The target, a PemK/MazF family toxin of a type II toxin-antitoxin system from Gryllotalpicola: MGVLAVGEIVAVDFPFTDGSRLKRRPAMVVASMTRGDAVVSYITSQPQPGSVLLPSRFVSTTGGGLPLDSFIRPEKLYTVGPSAVVRRLGEADRRVVHEVLARLRELFTPR

The starting design, an 80-residue minibinder: SPEELTDEEIEEIKEVVEETGDDQIEKVIFYDEDGNPKEDVPIQLRYRRFVEVAKEKGYKSLKAGVKQALAVYKTIKENQ

Co-folded model of the target and the binder:
């Protein structure tokens, strides 16, 4: 897997909360780290307060894209190693990326 | 709050700051309620929000949580 860039949508294997199995879900890359690690924001089918709409048409189709409109939870951050990234699905439209980064800026702004 | 950190936790924060090249992060100035820049802030208070977020997310390793926050913060700065 090549270097992941901010705004890429990837398929990631996440552990279930009970640790028994892996669950494959889409996620957006929001930071790169050394040695191929990345920070991703979780993507869900369930809209919630504060989630960012990701229309399927706003994801490029070079890696198959996303089949359905989805919702990014910017605050639900995971650090993942290269082995947990299954494949690249596409790149999100820059407007969506900017909105996610704006939400993350708010998260880390001192009150 | 940063004031509740143990000496061991403070050392973990210092280690992360050193590993990530804190000089780039140290240029971020925190502002008081009146909008004036704050200087001479102890290291744990300068990273207070990162620590709070790490604890809210339930990381058992503060080092891992702060490291994640710093990586994301660098992305935010690079994309402004």
């Amino acid at each position: 897997m090549g270097v992941l860039a901010v705004g890429e949508i990837v398929a990631v294997d996440f552990p279930f909360t009970d640790g028994s199995r892996l669950k494959r879900r889409p996620a957006m890359v929001v930071a790169s780290m050394t040695r191929g690690d990345a920070v991703v924001s979780y993507i869900t089918s369930q809209p919630q307060p504060g989630s960012v709409l990701l229309p399927s048409r706003f994801v490029s189709t070079t890696g198959g894209g996303l089949p359905l409109d989805s919702f990014i939870r910017p605050e639900k951050l995971y650090t993942v190693g290269p082995s947990a990234v299954v494949r690249r699905l596409g790149e999100a439209d820059r407007r969506v990326v900017h909105e996610v980064l704006a939400r993350l800026r708010e998260l880390f702004t001192p009150r | 709050s940063p004031e509740e950190l143990t000496d061991e936790e403070i050392e973990e924060i210092k280690e992360v700051v050193e590993e990530t090249g804190d000089d780039q992060i140290e240029k971020v100035i925190f502002y008081d309620e009146d909008g004036n820049p704050k200087e001479d802030v102890p290291i744990q208070l300068r990273y207070r929000r990162f620590v709070e977020v790490a604890k809210e997310k339930g990381y058992k390793s503060l080092k891992a949580g702060v490291k994640q926050a710093l990586a994301v913060y660098k992305t935010i700065k690079e994309n402004q």

The binder's third and fourth helices lie against a largely nonpolar site on the target. It includes the helical residues Leu101, Leu104, Leu107 and Phe108, the strand residues Met33, Val39 and Leu77, and Pro110 in the tail, with Glu75, Thr79 and Arg105 offering polar groups. Every structure and every shift in binding described here is a computed prediction, unconfirmed by experiment. Each mutant is built on and compared with the template, the best design so far.

In the starting binder, Arg46 has no steady contact, while Gln68 touches the target's Val39 and Leu77 and hydrogen-bonds to its Thr79. With tyrosine in place of Arg46 and leucine in place of Gln68, is the mutant a worse binder? No, it is predicted to bind far better. Tyr46 rests on the target's Pro110, as do the binder's Val41 and Leu45 now. Leu68 gives up the hydrogen bond but adds the target's Tyr78 to its neighbours. Both edits put nonpolar surface against nonpolar surface, so either may contribute. Both pass into the template.

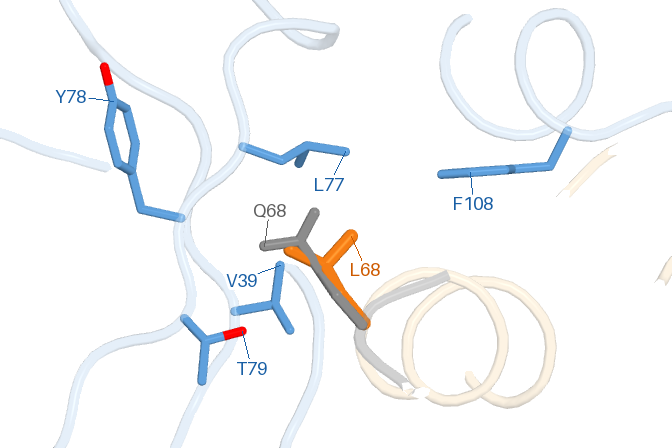
Leucine in place of Gln68, with the old side chain gray, the new one orange, and the target's Val39, Leu77, Tyr78, Thr79 and Phe108 blue. Here and below, any dashes link polar atoms that lie close in one sampled model; the text goes by what most predictions agree on, which may be fewer bonds.

Ile76, on the binder's fourth helix, lies against the target's Leu104 and Arg105. With lysine in place of Ile76, would the complex be more or less stable? Far less stable, the prediction says, and no reliable binding arrangement emerges. A positive charge probably sits badly between a leucine and an arginine.

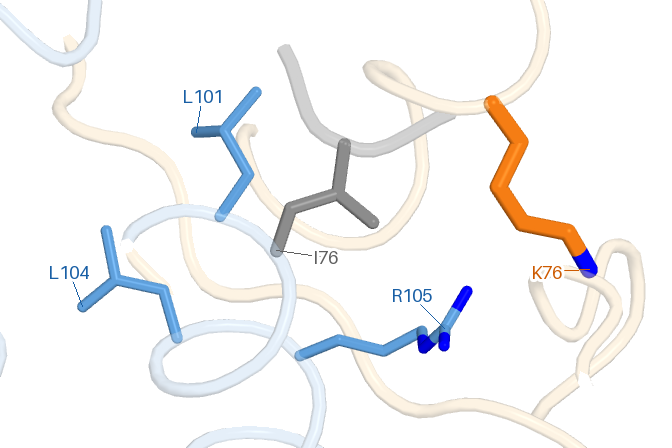
Lysine in place of Ile76, overlaid on the template's pose beside the target's Leu101, Leu104 and Arg105.

Lys57, on the binder's third helix, touches the target's Glu75. Does leucine in place of Lys57 leave binding better or worse? Worse, as modelled. The leucine turns to the target's Leu77 and leaves Glu75, which suggests that a polar side chain suits this spot better.

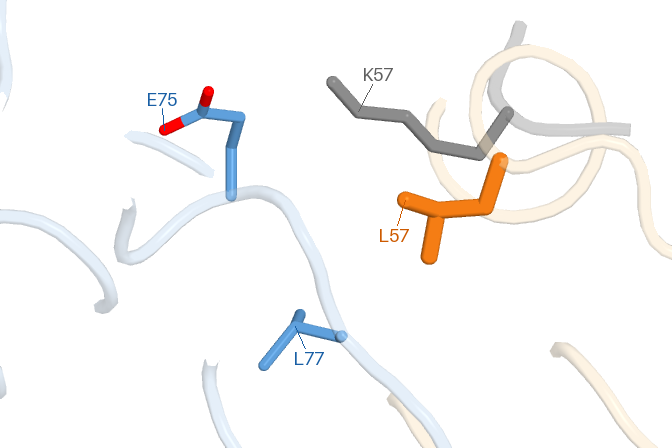
Leucine in place of Lys57, with the target's Glu75 and Leu77.

The binder's Arg49 hydrogen-bonds to the backbone of the target's Leu107 and lies along Phe108, Thr109 and Pro110, close to the like-charged Arg111. The binder's Leu68 meets the target's Val39, Leu77 and Tyr78. Do serine in place of Arg49 and methionine in place of Leu68 bring a gain of affinity? No, predicted affinity falls sharply. Ser49 makes no lasting contact, probably being too short, and Met68 loses Tyr78. The two effects cannot be separated.

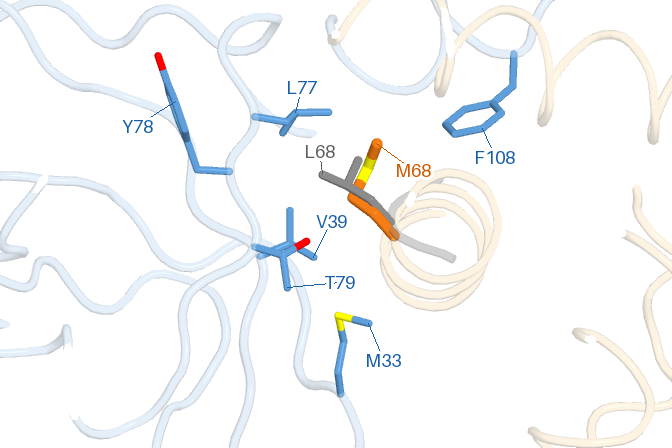
Methionine in place of Leu68, with the target's Val39, Leu77 and Tyr78 among its surroundings.

The binder's Lys67 touches the target's Met33, and Ile76 still meets Leu104 and Arg105. Is leucine in place of Lys67, with lysine in place of Ile76, enhancing, reducing or neutral for affinity? Strongly reducing, by prediction, again without a trustworthy pose. The lysine edit did as much alone, so little can be learned about Leu67.

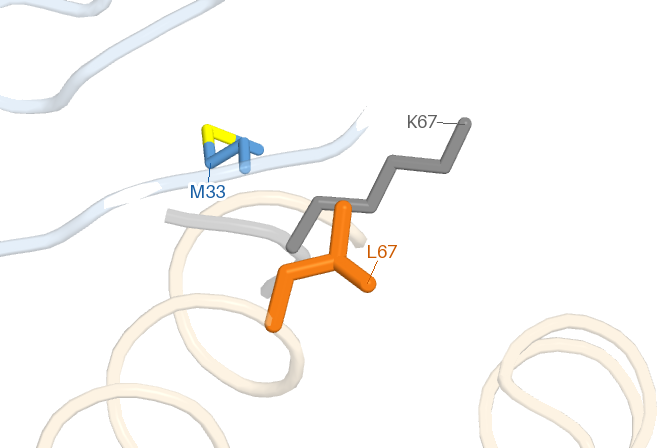
Leucine in place of Lys67, overlaid on the template's pose beside the target's Met33.

Asp23, on the binder's second helix, has no steady contact, and Lys57 touches the target's Glu75. Is the mutant with glutamate in place of Asp23 and glutamine in place of Lys57 a worse binder? No, it is expected to bind better. Glu23 stays clear of the target, and Gln57 keeps Glu75. The binder's Tyr59 now hydrogen-bonds to the Glu75 backbone and touches Leu77, and its Tyr73 meets Phe108. Glutamine may let Tyr59 settle, though neither edit is tested alone. The template takes both.

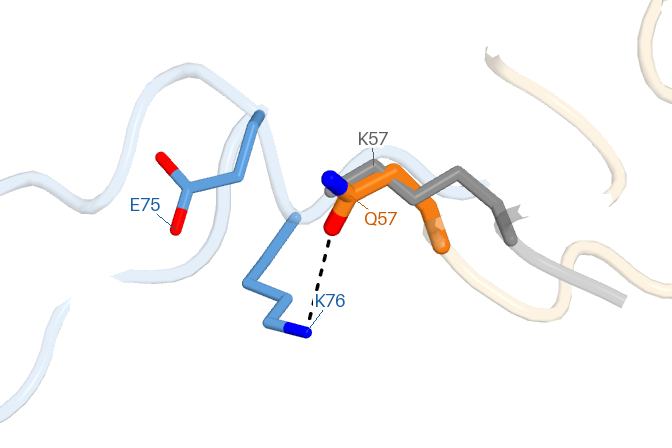
Glutamine in place of Lys57, with the target's Glu75 and Lys76.

Leu45, on the binder's third helix, rests on the target's Pro110. Would valine in place of Leu45 make the complex more or less stable? Much less stable in the model. Valine still touches Pro110, but the binder's Tyr73 loses its contact with Phe108 and a hydrogen bond to Thr109. Perhaps the shorter side chain supports the target's tail less well.

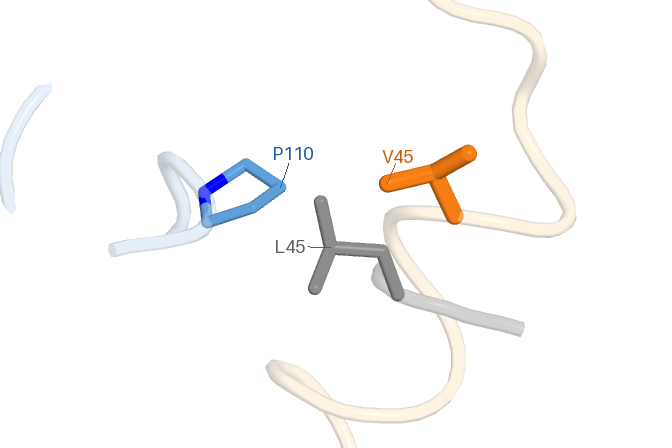
Valine in place of Leu45, with the target's Pro110.

The binder's Val53 sits against the target's Leu107 and Phe108. Is binding better or worse with lysine in place of Val53? The prediction is far worse. Lysine finds no steady partner, the binder's Arg49 slips off Phe108, and both Gln57 and Tyr59 let go of Glu75. A long, charged side chain appears ill suited to this nonpolar spot.

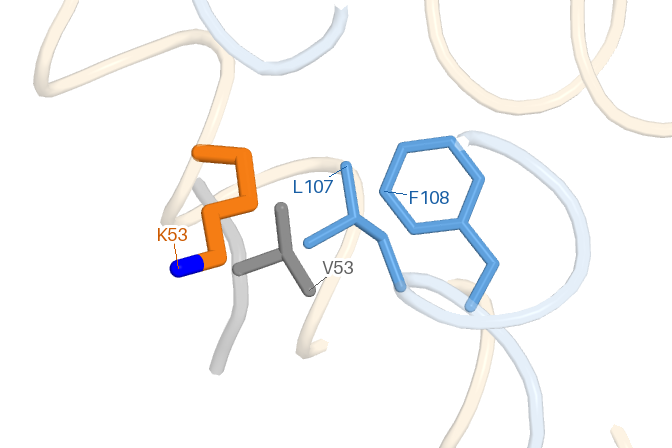
Lysine in place of Val53, with the target's Leu107 and Phe108.

The binder's Leu45 touches the target's Pro110, and Leu68 now touches Val39 and Leu77. Is there affinity to gain from phenylalanine in place of Leu45 and glutamate in place of Leu68? No, computed affinity drops steeply. Phe45 keeps Pro110, and Glu68 keeps its neighbours while hydrogen-bonding to the target's Thr79. However, the binder's Gln57 and Tyr59 lose Glu75. Burying a charge may cost more than the new bonds repay, though the phenylalanine could share the blame.

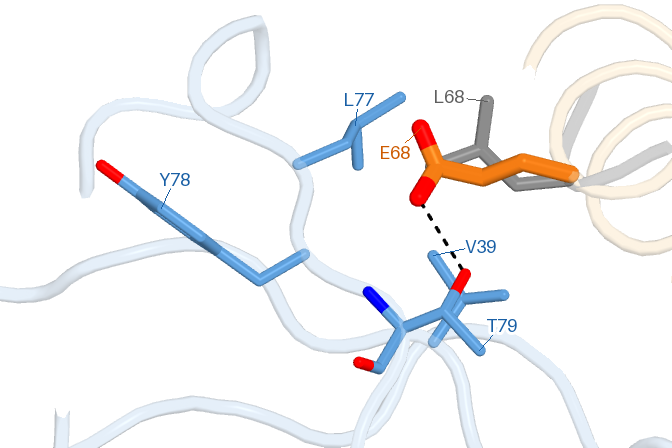
Glutamate in place of Leu68, with the target's Val39, Leu77, Tyr78 and Thr79.

The binder's Tyr46 rests on the target's Pro110, while Arg49 bonds to the Leu107 backbone and lies over Phe108 and Pro110. How should asparagine in place of Tyr46, with lysine in place of Arg49, be classed? As heavily affinity-reducing, according to the prediction. Asn46 touches Phe108 and Pro110 and bonds to the Thr109 backbone, but Lys49 only grazes Leu107. The binder's Leu45 and Val53 lose contacts too. If position 49 is responsible, positive charge alone does not reproduce what arginine does.

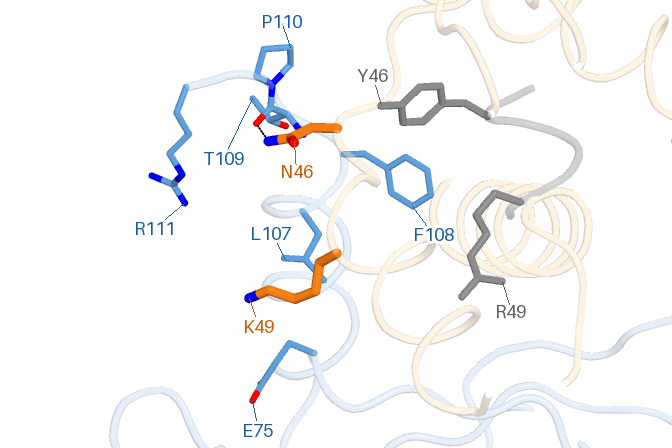
Lysine in place of Arg49 and asparagine in place of Tyr46, with the old binder overlaid on the new pose near the target's Leu107, Phe108 and Pro110.

The binder's Val53 remains against the target's Leu107 and Phe108. Does tyrosine in place of Val53 make a worse binder? Yes, modelled binding is much weaker. The tyrosine keeps both contacts and reaches Leu77 and the Glu75 backbone, but the binder's Gln57 and Tyr59 lose their hold on Glu75. Taken with the lysine result, this suggests there is room only for a compact side chain.

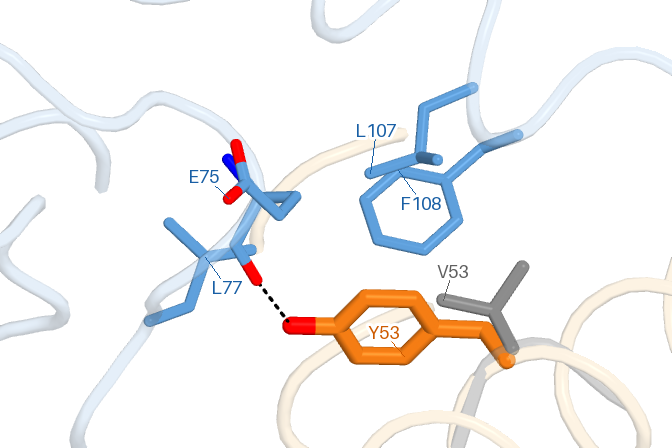
Tyrosine in place of Val53, with the target's Glu75, Leu77, Leu107 and Phe108.

Ala69, on the binder's fourth helix, touches the target's Phe108. Would the complex gain or lose stability with valine in place of Ala69? It is predicted to lose a great deal. Valine still meets Phe108, while the binder's Tyr73 loses its hydrogen bond to Thr109. The branched side chain may crowd the ring, and it also favors a helix less than alanine does.

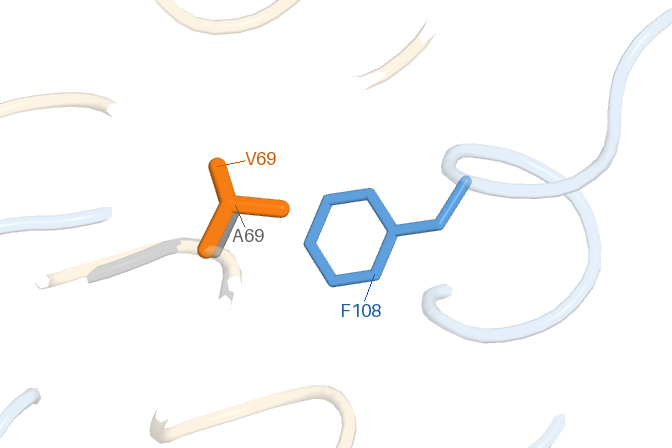
Valine in place of Ala69, with the target's Phe108.

The binder's Tyr46 touches the target's Pro110, and Ile76 touches Leu104 and Arg105. Do arginine in place of Tyr46 and leucine in place of Ile76 leave binding better or worse? Far worse, as computed. Leu76 keeps its neighbours, adds Leu101 and makes a backbone hydrogen bond to Arg105. Arg46 has no stable contact, and the binder's Leu45 and Arg49 also leave Pro110. The loss of cover on that proline seems the likelier cause.

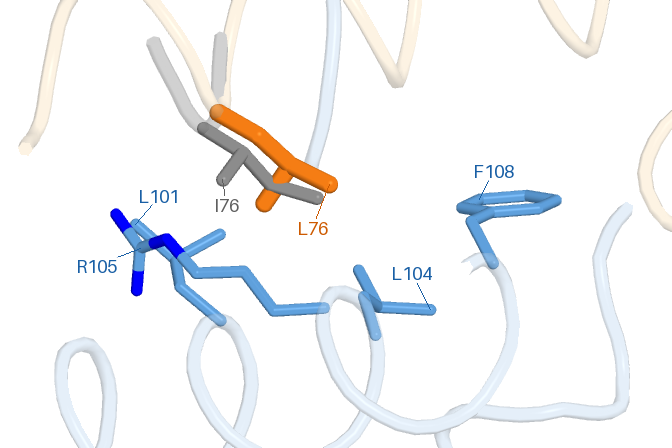
Leucine in place of Ile76, with the target's Leu101, Leu104, Arg105 and Phe108.

The binder's Leu68 lies on the target's Val39 and Leu77. Is phenylalanine in place of Leu68 a gain-of-affinity edit? No, it greatly lowers predicted affinity. The ring keeps both contacts and reaches Phe108, but the binder's Tyr59 leaves Glu75 and Leu77 for the target's Thr79, and Gln57 rearranges. Size and shape evidently matter here, as well as nonpolar character.

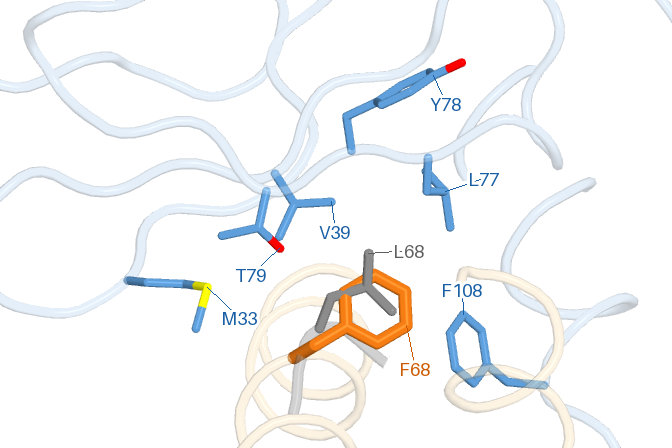
Phenylalanine in place of Leu68, with the target's Val39, Leu77 and Phe108 among the residues drawn.

Val41, in a binder loop, has no steady target contact in this template. Does histidine in place of Val41 enhance affinity, reduce it or leave it alone? It enhances it, in the prediction. The histidine makes no steady contact either, but the binder's Pro2 now touches the target's Pro110, its Glu4 forms a salt bridge with Arg105, and its Thr75 meets Ala31. Meanwhile its Tyr73 loses Phe108 and Thr109, so those contacts are not indispensable. The effect seems indirect, and the contacts do not reveal how it arises. His41 joins the template.

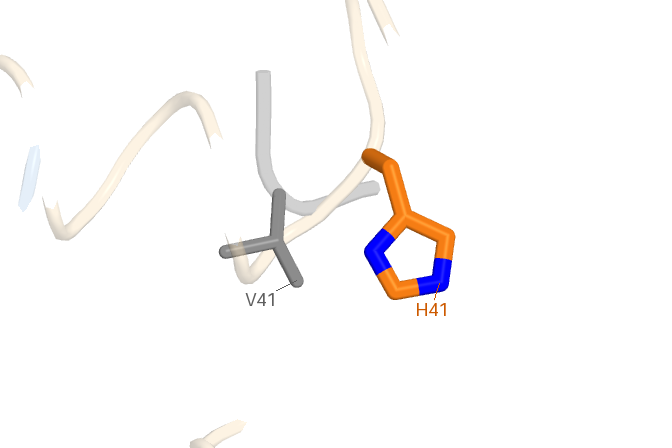
Histidine in place of Val41, with the old binder overlaid on the new pose and no target residue near enough to draw.

The binder's Arg49 bonds to the target's Leu107 backbone and runs along Phe108 to Pro110, while Tyr59 bonds to the Glu75 backbone and touches Leu77. Is the binder worse with valine in place of Arg49 and asparagine in place of Tyr59? Yes, it is expected to bind worse. Val49 retains Phe108 and Pro110 but has no side-chain donor, Asn59 keeps no steady contact, and the Glu4 salt bridge disappears. Either lost backbone bond could contribute.

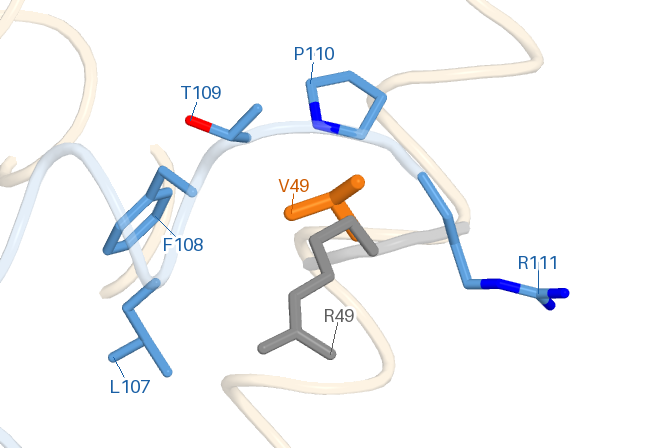
Valine in place of Arg49, with the target's Leu107 through Arg111.

The binder's Leu68 touches the target's Val39, Leu77 and Tyr78, and its terminal Gln80 just brushes Arg105. With histidine in place of Leu68 and serine in place of Gln80, is the complex more or less stable? Far less stable, by computation. Ser80 stays just as marginal. His68 keeps Val39 and gains Met33 and a hydrogen bond to the target's Thr79, but leaves Leu77 and Tyr78. That lost nonpolar packing is the more plausible cause.

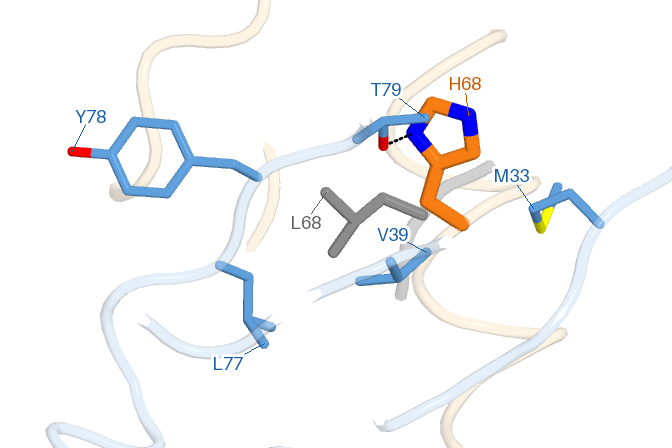
Histidine in place of Leu68, with the target's Met33, Val39, Leu77, Tyr78 and Thr79.

The binder's Arg49 holds the target's Leu107 backbone and Phe108 to Pro110, near Arg111, and Ile76 meets Leu104 and Arg105. Is binding better or worse with glutamine in place of Arg49 and leucine in place of Ile76? Neither, as predicted binding is about equal. Gln49 preserves the hydrogen bond and packing without the like charge, and Leu76 again adds Leu101. Unless the edits cancel, both are tolerated, which points further to Tyr46 as the costly loss in the earlier Leu76 mutant. The template stays unchanged.

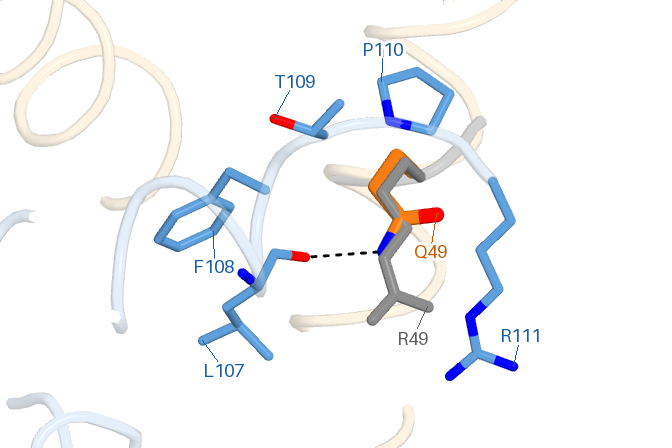
Glutamine in place of Arg49, with the target's Leu107 through Arg111.

Neither Glu15, on the binder's first helix, nor Lys38, in a loop, has steady contact with the target. Do lysine in place of Glu15 and valine in place of Lys38 raise affinity? No, predicted affinity is essentially unchanged. Both new residues stay off the interface, which probably explains the indifference, and neither is kept.

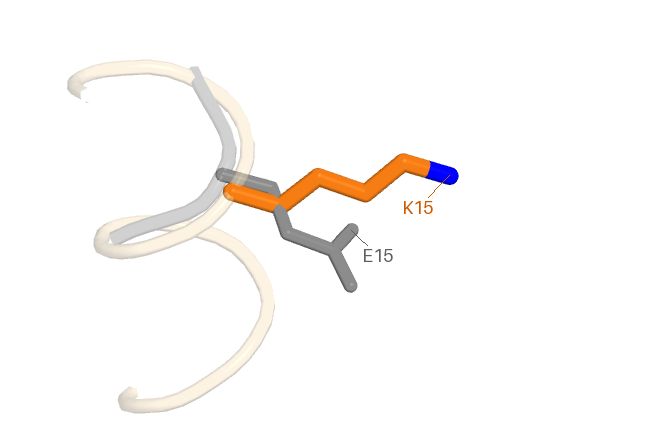
Lysine in place of Glu15, with no target residue close enough to show.

The best design overall carries Glu23, His41, Tyr46, Gln57 and Leu68. Its interface is modelled with confidence, and it is predicted to bind far better than the starting design.

Its sequence: SPEELTDEEIEEIKEVVEETGDEQIEKVIFYDEDGNPKEDHPIQLYYRRFVEVAKEQGYKSLKAGVKLALAVYKTIKENQ

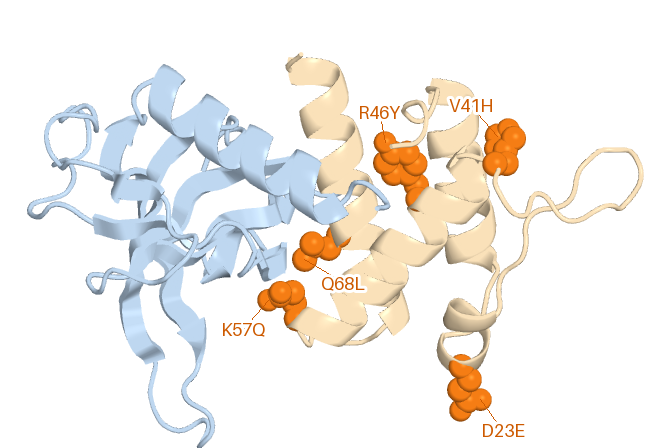
The final complex, with the target pale blue, the binder pale orange, and side chains that differ from the start as orange spheres.

The predictions favor a binder that fits closely around the target's Phe108, using Phe50, Val72 and the compact Val53 and Ala69. They favor Leu45 and Tyr46 over the target's Pro110, and Leu68 against its Val39, Leu77 and Tyr78. Binder position 76 suits a nonpolar side chain, isoleucine or probably leucine, beside the target's Leu104. Position 49 does best with arginine or glutamine, which can bond to the target's Leu107 backbone while lying along its tail. Near the target's Glu75, the favored pair is Gln57 and Tyr59, and His41 appears to help indirectly.

The predictions weigh against lysine at binder positions 53 and 76, extra bulk at 53, 68 and 69, valine at 45 and leucine at 57. They also discourage trading nonpolar fit at 68 for a hydrogen bond to the target's Thr79. A new contact is worth little here if it displaces the ones around it.